User: The target is an LprI family lysozyme inhibitor from Aliarcobacter, possibly just one domain, and the binder is a nanobody.

Target sequence: MNRNILILGFTFLIATSSYALDCENAMDTYSLKECAKIDYDKADKKLNKTYKQVMSLLDDEGKELLKKSQRAWITFRDLNAEFQSDSMRGGTGQGLIYTSILTEMTIEREKELSIKLNQ

Starting nanobody: QVQLVESGGGLVQAGGSLRLSCAASGFTSIIIYARWYRQAPGKEREWVAAINRFSGITYYADSVKGRFTISRDNAKNTVYLQMNSLKPEDTAVYYCNVLALVNPDTFESYWGQGTQVTVSA

Co-folded model of the target and the binder:
């Protein structure tokens, strides 16, 4: 029956899927936006880790100040990324700039909070 | 009007360092990515490093990781490749590439003319 041929075809499909995303050479909007999202998720994960570590060092008043400052920072981050990407309003390229700005701000916020870990 | 000018290539002994520059001028579009490629005699061009000009995130080919550093100076519209611990196999013409958003939906790729790096044993 064709079961062995399907297994070989399925193995062929696995090989082609390992080729799917090439962030080093990508030139298309879909790949570039996916790669930028991966970079953002890494930066966000690191910031969340640092935030939790700093939170664990603080008394109740310090915890509340950090929580308030983080909420304000998130609001500013999103508005700033929207403003900085607005020249490409209405196009698929806007999201790439938006996500890239979010990433830069998230990296800088993580560095800023991490100072508390070395005090 | 759009120009990419590479500089900083030359002859260096193995173990030495060079800093390549890629100066962009005349762009009315938004540069998102800058990349370095290289092509050795008789070989296909290969990717070396990349940077997102907004996020600052960098990428490196395995062959140069830990030895090369890509960086940007957005005020000068310039991208750099710091090459340390150079090896003879790094000998190539190095090309700057930028990927620019020319309208909200369209990317275009631009290439410099290249700069020669020669690493002697």
């Amino acid at each position: 029956m064709n079961r062995n041929i399907l297994i070989l075809g399925f193995t062929f499909l696995i090989a082609t899927s390992s080729y799917a995303l090439d962030c080093e050479n990508a030139m298309d909007t879909y790949s570039l936006k996916e790669c930028a999202k991966i970079d953002y998720d890494k930066a966000d994960k690191k910031l969340n880790k640092t935030y939790k570590q700093v939170m664990s060092l603080l008394d109740d008043e310090g915890k509340e100040l950090l929580k308030k400052s983080q909420r304000a920072w998130i609001t500013f981050r999103d508005l700033n990324a929207e403003f900085q990407s607005d020249s490409m309003r209405g196009g698929t390229g806007q999201g790439l700039i938006y996500t890239s700005i979010l990433t830069e701000m998230t990296i800088e916020r993580e560095k800023e909070l991490s100072i508390k870990l070395n005090q | 009007q759009v120009q990419l000018v590479e500089s900083g290539g030359g002859l260096v002994q193995a173990g030495g360092s060079l800093r390549l520059s890629c100066a962009a001028s005349g762009f009315t579009s938004i540069i998102i990515y800058a990349r370095w490629y290289r092509q050795a005699p008789g070989k296909e061009r290969e990717w070396v490093a990349a940077i997102n000009r907004f996020s600052g995130i960098t990428y490196y080919a395995d062959s140069v990781k830990g030895r090369f550093t890509i960086s940007r100076d957005n005020a000068k519209n310039t991208v750099y490749l710091q090459m340390n611990s150079l090896k003879p196999e790094d000998t190539a013409v190095y090309y700057c590439n930028v990927l620019a958003l020319v309208n909200p939906d369209t990317f275009e790729s631009y290439w410099g003319q290249g700069t020669q790096v020669t690493v002697s044993a």

Where does it sit?

Advisor: It is modelled against helical target residues, including Leu32, Asp39, Leu96, Ile97 and Ser100, and two loops, Cys23 to Met27 and Ser87 to Gly91. Numbering is sequential along each chain, not an antibody scheme. Every structure and outcome here is computed, with each effect judged by comparing scores for predicted interfaces. Each variant modifies the incumbent, the best binder so far.

User: What comes of Ser55→Gly in CDR2 with Asn97→Thr in CDR3?

Advisor: Predicted affinity is much lower. Binder Ser55 rests against target Ser100 and Thr103, whereas glycine holds no contact, and Thr97 loses a faint touch on target Met27. Binder Asn52 also loses its hydrogen bond to target Ser100, suggesting that CDR2 shifts. The starting design stays the incumbent.

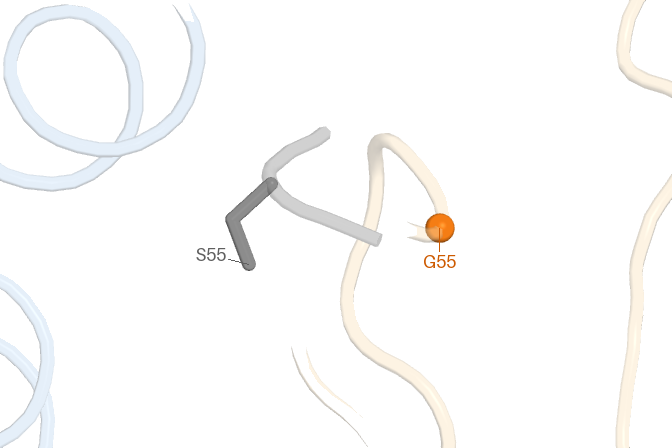
Ser55→Gly, with the old binder laid onto the new pose, old side chain gray and new orange; target residues, blue in close-ups, are too distant to be drawn. Each close-up shows one of several predicted models, with close polar atoms joined by dashes; the discussion ignores those that don't recur across predictions.

User: And Ile57→His in CDR2, with Pro104→Asp and Asp105→Thr in CDR3?

Advisor: This variant is far inferior by the score, and its placement is uncertain. In the incumbent, Ile57 lies against target Asp39, Thr103 and Ile107, while Pro104 and Asp105 hydrogen-bond to the target around Thr92. Replacing the rigid proline may loosen CDR3, but no single cause is isolated.

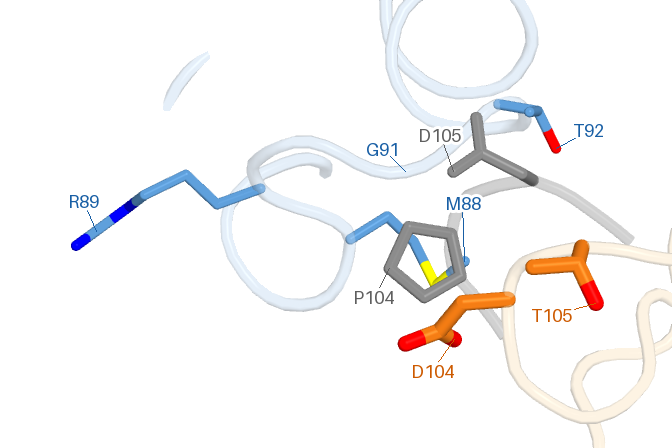
Pro104→Asp and Asp105→Thr with target Met88, Arg89, Gly91 and Thr92.

User: What about Ile30→Met in CDR1, with Asn52→Leu and Phe54→Asn in CDR2?

Advisor: They give a far lower predicted affinity. Met30 keeps target Ile97 but loses Met88. Leu52 cannot make asparagine's hydrogen bond to target Ser100, and polar Asn54 only skims the surface where phenylalanine covers target Ile97, Ser100 and Ile101. Both polar pairing and hydrophobic cover appear to suffer.

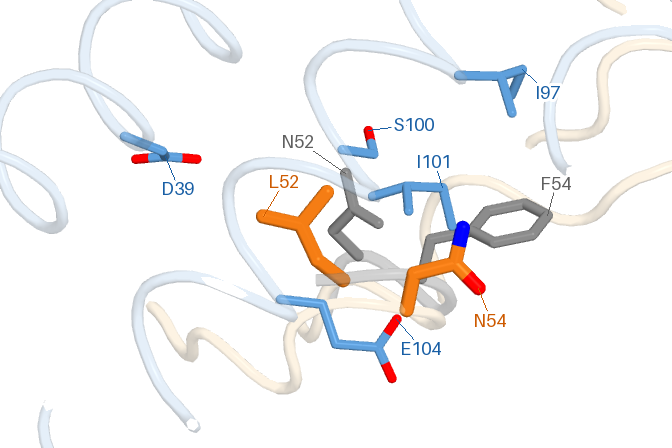
Phe54→Asn and Asn52→Leu with target Asp39, Ile97, Ser100 and Ile101.

User: How does Asp105→Asn fare alone?

Advisor: Predicted affinity is essentially unchanged, and the incumbent stays. Both residues hydrogen-bond to the backbone and side chain of target Thr92, so the negative charge seems dispensable.

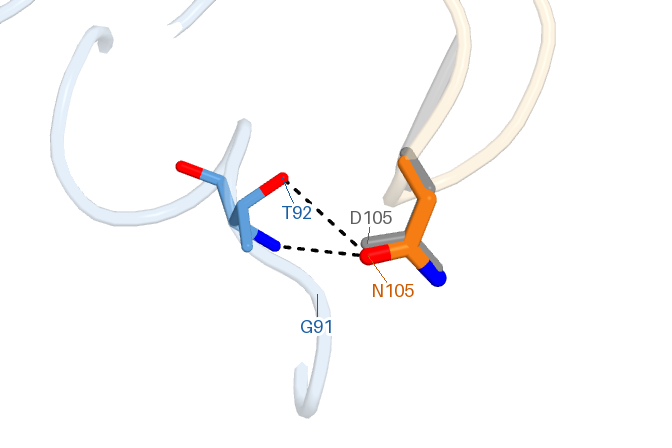
Asp105→Asn with target Gly91 and Thr92.

User: And Phe54→Pro with Asn103→Asp in CDR3?

Advisor: The variant is about level by the score and is not adopted. Pro54 keeps target Ser100 but gives up Ile97 and Ile101, while binder position 103 grazes target Met88 either way. New contacts, from binder Trp47 to target Asn25 and binder Asp105 to target Gly91, may compensate. An aromatic ring at 54 appears optional.

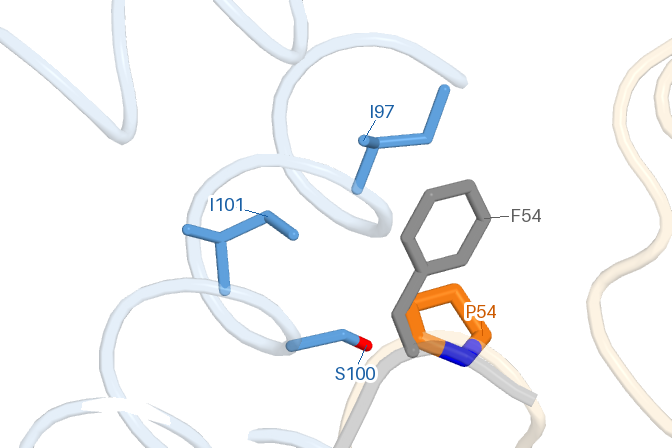
Phe54→Pro with target Ile97, Ser100 and Ile101.

User: What follows from Arg35→Ser in CDR1, with Ile57→Leu and Tyr59→Gln in CDR2?

Advisor: Predicted affinity ends up much lower. Arg35 hydrogen-bonds to the backbone of target Glu24 and Ala26, which little serine does not reach. Gln59 loses tyrosine's hydrogen bond to target Asp39. Leu57 keeps isoleucine's contacts, making the other two replacements likelier causes.

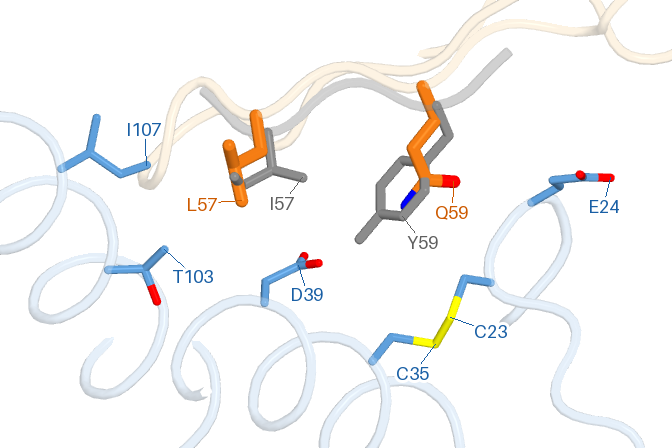
Ile57→Leu and Tyr59→Gln with target Cys23, Glu24, Asp39, Thr103 and Ile107.

User: Consider Ile32→Arg in CDR1, with Pro104→Arg and Ser109→Pro in CDR3.

Advisor: By the score it is greatly inferior, and the model settles on no reliable arrangement. The original residues contact hydrophobic target side chains: Ile32 meets Leu96 and Ile97, Pro104 meets Met88, and Ser109 meets Met27. Charged arginines plausibly suit such surfaces poorly, and the new proline could distort CDR3.

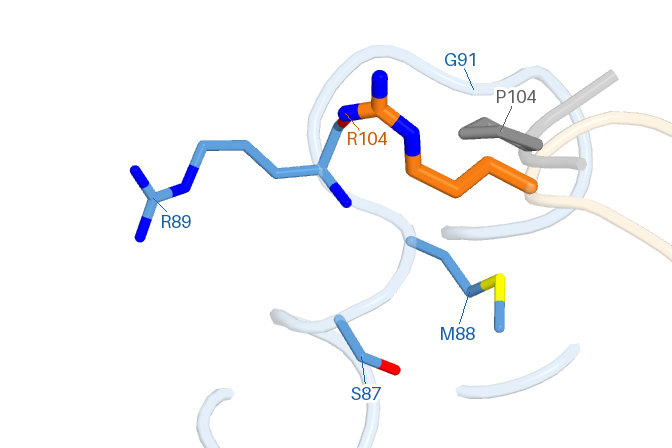
Pro104→Arg with target Ser87, Met88, Arg89 and Gly91.

User: What do Phe54→Trp and Tyr59→Val do?

Advisor: Predicted affinity is lower. The larger Trp54 retains target Ile97 and Ile101 but loses Ser100. Val59, short and without a hydroxyl, gives up the hydrogen bond to target Asp39 and finds no other partner. Either change could contribute.

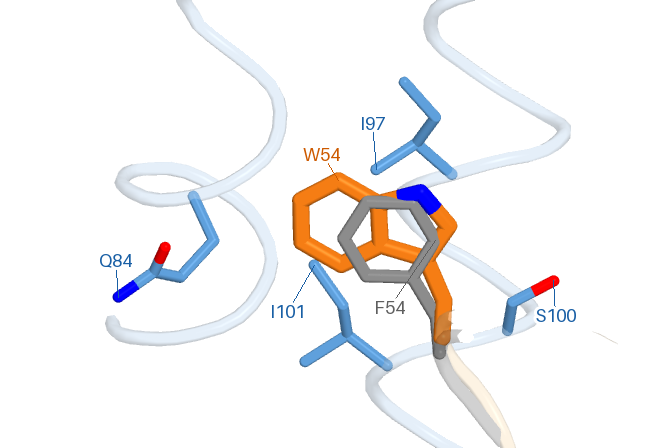
Phe54→Trp with target Gln84, Ile97, Ser100 and Ile101.

User: And Asn52→Thr with Asp105→Glu?

Advisor: The pair is far inferior by the score. Glu105 preserves the hydrogen bonds to target Thr92 and adds contact with Gly91. Thr52, however, loses the bond to target Ser100, while binder Ser55 and Ile57 lose target Ser100 and Thr103, respectively. That points toward position 52, where threonine may be too short despite being polar.

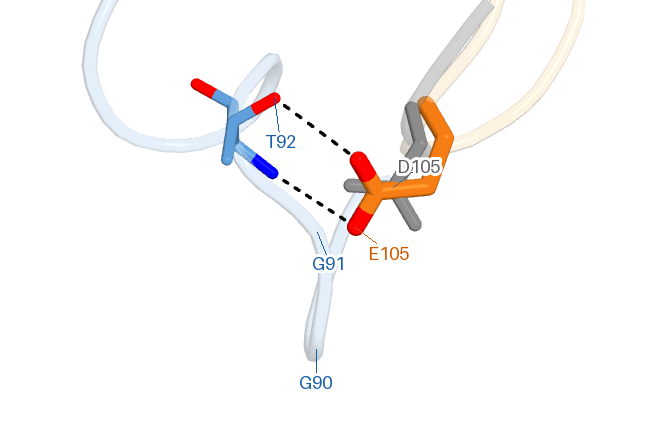
Asp105→Glu with target Gly90, Gly91 and Thr92.

User: How about Arg35→Leu, Ser55→His and Asn103→Phe?

Advisor: Together they give lower predicted affinity. Leu35 makes no lasting contact in place of arginine's hydrogen bonds, and binder framework Tyr37 loses its bond to target Asn25. His55 adds target Glu104 to serine's contacts, and Phe103 sits more fully against target Met88, but these additions apparently cannot offset the losses.

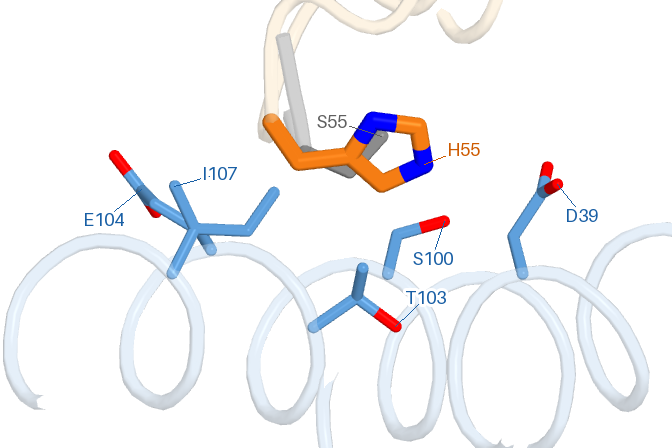
Ser55→His with target Ser100, Thr103 and Glu104.

User: What happens with Tyr33→Phe in CDR1 and Asn52→Phe?

Advisor: This variant is inferior by the score. Phe33 keeps target Leu32 but loses Leu96. Phe52 trades the hydrogen bond to target Ser100 for contact with target Leu32 and Cys35, and binder Arg35 loses its hold on target Glu24 and Asn25. The bulky ring may be displacing the binder.

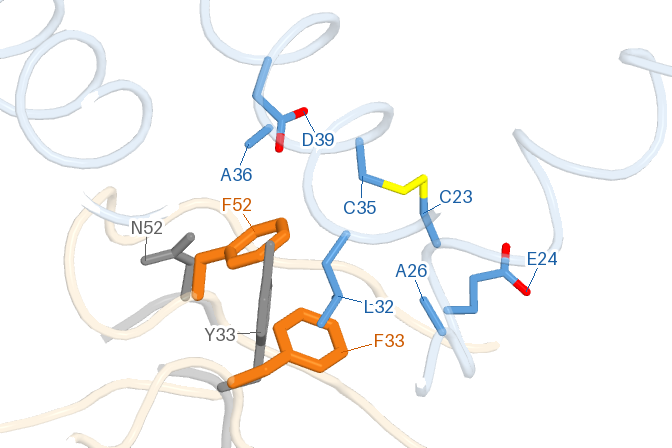
Tyr33→Phe and Asn52→Phe with target Leu32, Cys35, Ala36 and Asp39.

User: And Arg35→Lys with Leu99→Tyr in CDR3?

Advisor: Predicted affinity comes out lower. Lys35 bonds to the backbone of target Glu24 but not Ala26, and binder Tyr37 loses target Asn25. Tyr99 keeps leucine's contacts with target Met27 and Leu32 and adds a bond to the Met27 backbone. Positive charge alone probably cannot replace arginine's forked hydrogen-bonding group.

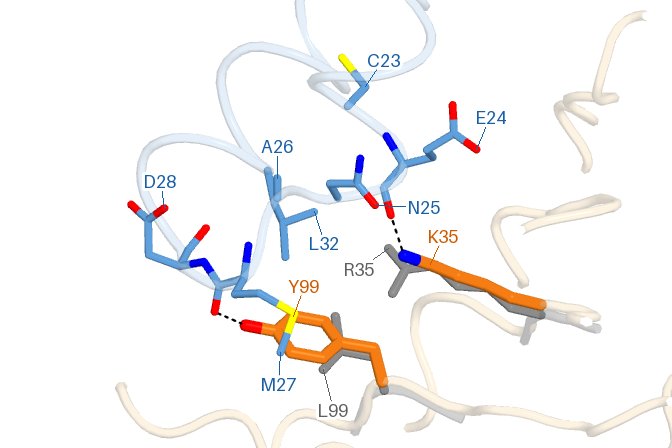
Arg35→Lys and Leu99→Tyr with target Glu24, Asn25, Ala26, Met27 and Leu32.

User: What about Arg35→Ser and Ser55→Gly, plus Phe107→Ala in CDR3?

Advisor: The result is far inferior by the score, with no dependable binding geometry. All three replacements shrink contacting side chains, including Phe107, which covers target Thr29, Leu32 and Leu96. Their combined loss may leave too little support. The starting design remains the incumbent.

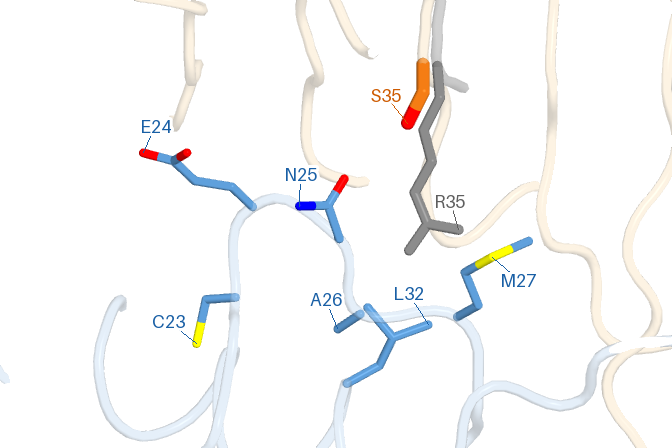
Arg35→Ser with target Glu24, Asn25, Ala26 and Met27.

User: How do Arg35→Ile and Ile57→Val fare?

Advisor: Predicted affinity is higher, and this variant becomes the incumbent. Ile35 gives up arginine's hydrogen bonds but lies against target Met27, as binder Trp47 now does. Val57 keeps only target Asp39, and binder Tyr33 gains a bond to the backbone of target Leu32. Hydrophobic contact with Met27, which Leu35 does not achieve, may compensate for the lost bonds, though neither replacement is isolated.

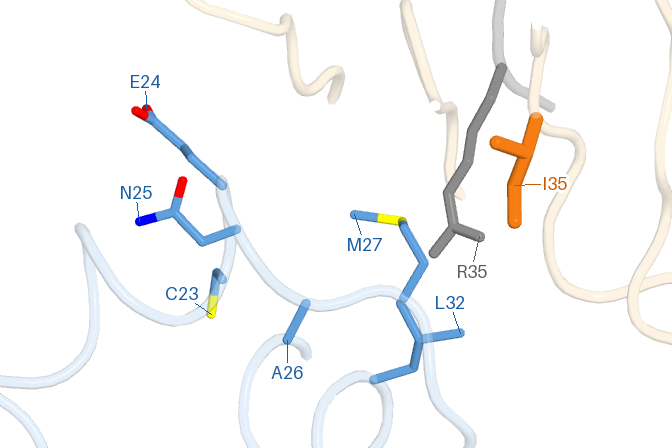
Arg35→Ile with target Glu24, Asn25, Ala26 and Met27.

User: And Phe54→Ile by itself?

Advisor: It is superior by the score and is carried forward. Ile54 meets the same target residues as phenylalanine, Ile97, Ser100 and Ile101, while binder Ile32 loses target Ile97. These contacts do not explain the gain; a compact, branched side chain may simply fit the helix better.

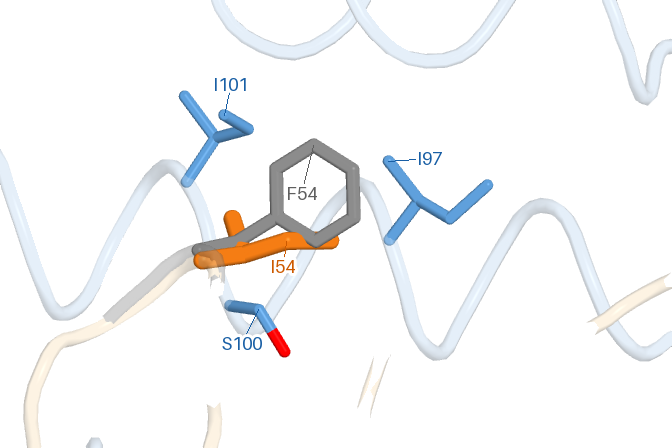
Phe54→Ile with target Ile97, Ser100 and Ile101.

User: What comes of Ile31→Arg in CDR1, Ile35→Arg and Phe107→Val?

Advisor: This variant has higher predicted affinity and takes over as incumbent. The restored Arg35 exchanges contact with target Met27 for hydrogen bonds to the backbone of target Cys23, Glu24 and Ala26, and binder Tyr37 bonds to target Glu24 and Asn25. Val107 meets target Met27 and Leu32, where phenylalanine now meets Thr29, Lys33 and Leu96. Binder position 31 has no stable contact either way. Combining the polar network with cover for Met27 may help, but the credit cannot be divided.

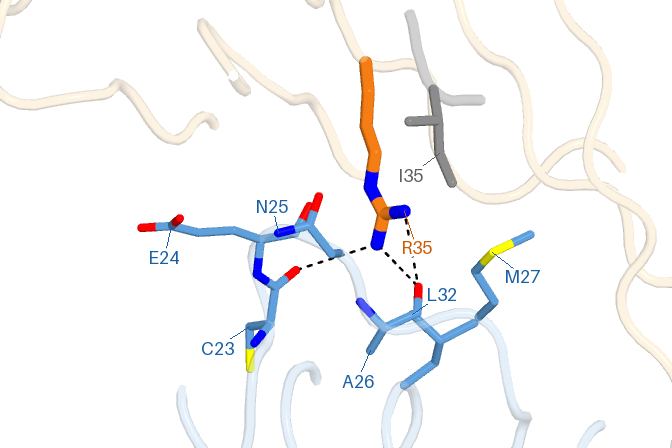
Ile35→Arg with target Cys23, Glu24, Asn25, Ala26 and Met27.

User: And Asn52→Arg and Ser55→Arg, with Leu101→His in CDR3?

Advisor: Predicted affinity is much lower, and the binder's position becomes uncertain. The long arginines may crowd the region around target Ser100, while histidine puts a polar ring where leucine nestles against target Met88, Gly93 and Ile97. The incumbent stays.

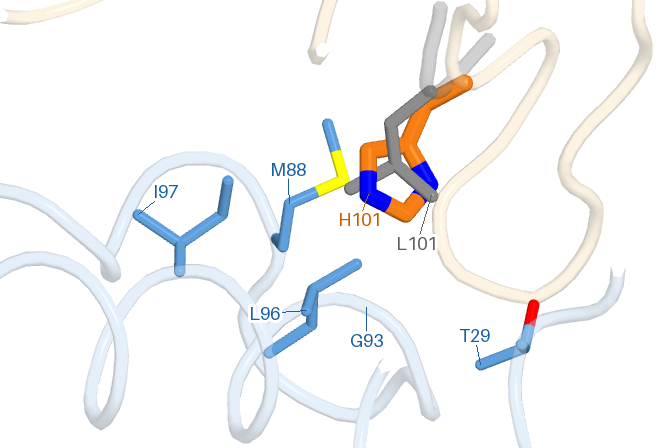
Leu101→His with target Met88, Gly93, Leu96 and Ile97.

User: Which design leads overall?

Advisor: The one carrying Ile31→Arg, Phe54→Ile, Ile57→Val and Phe107→Val, with Arg35 restored. It is far superior to the start by the score, and its interface is confidently predicted.

Its sequence: QVQLVESGGGLVQAGGSLRLSCAASGFTSIRIYARWYRQAPGKEREWVAAINRISGVTYYADSVKGRFTISRDNAKNTVYLQMNSLKPEDTAVYYCNVLALVNPDTVESYWGQGTQVTVSA

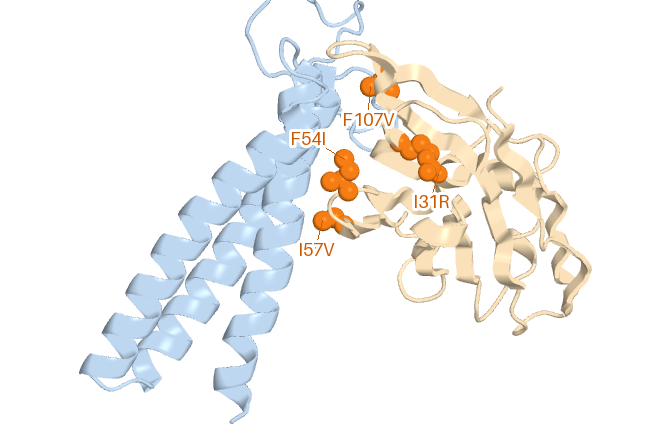
The whole final complex, target pale blue and binder pale orange, with side chains that differ from the start as orange spheres.

User: What does this target want from a binder?

Advisor: The predictions favor polar anchors around a hydrophobic middle. Binder Arg35 and Tyr37 hydrogen-bond to the target loop from Cys23 to Ala26, although Ile35 against target Met27 is workable alongside Val57. Binder Asn52 pairs with target Ser100, supported by small Ser55, and binder Tyr59 pairs with target Asp39. Binder Pro104 holds its backbone against target Thr92 and Gly93, and position 105 bonds to that threonine with either aspartate or asparagine.

Between these anchors, the predictions favor hydrophobic side chains of moderate size. Binder Ile30, Ile32, Ile54 and Leu101 cover target Met88, Leu96, Ile97 and Ile101, while binder Tyr33, Leu99 and Val107 gather around target Leu32. Isoleucine at 54 is the one gain traced to a single replacement.

The things to avoid are less certain, because they come from combined replacements. Predicted affinity is lower in every variant that replaces binder Asn52, Ser55, Tyr59 or Pro104, puts serine, leucine or lysine at 35, or places a charged or polar side chain at 32, 54 or 101.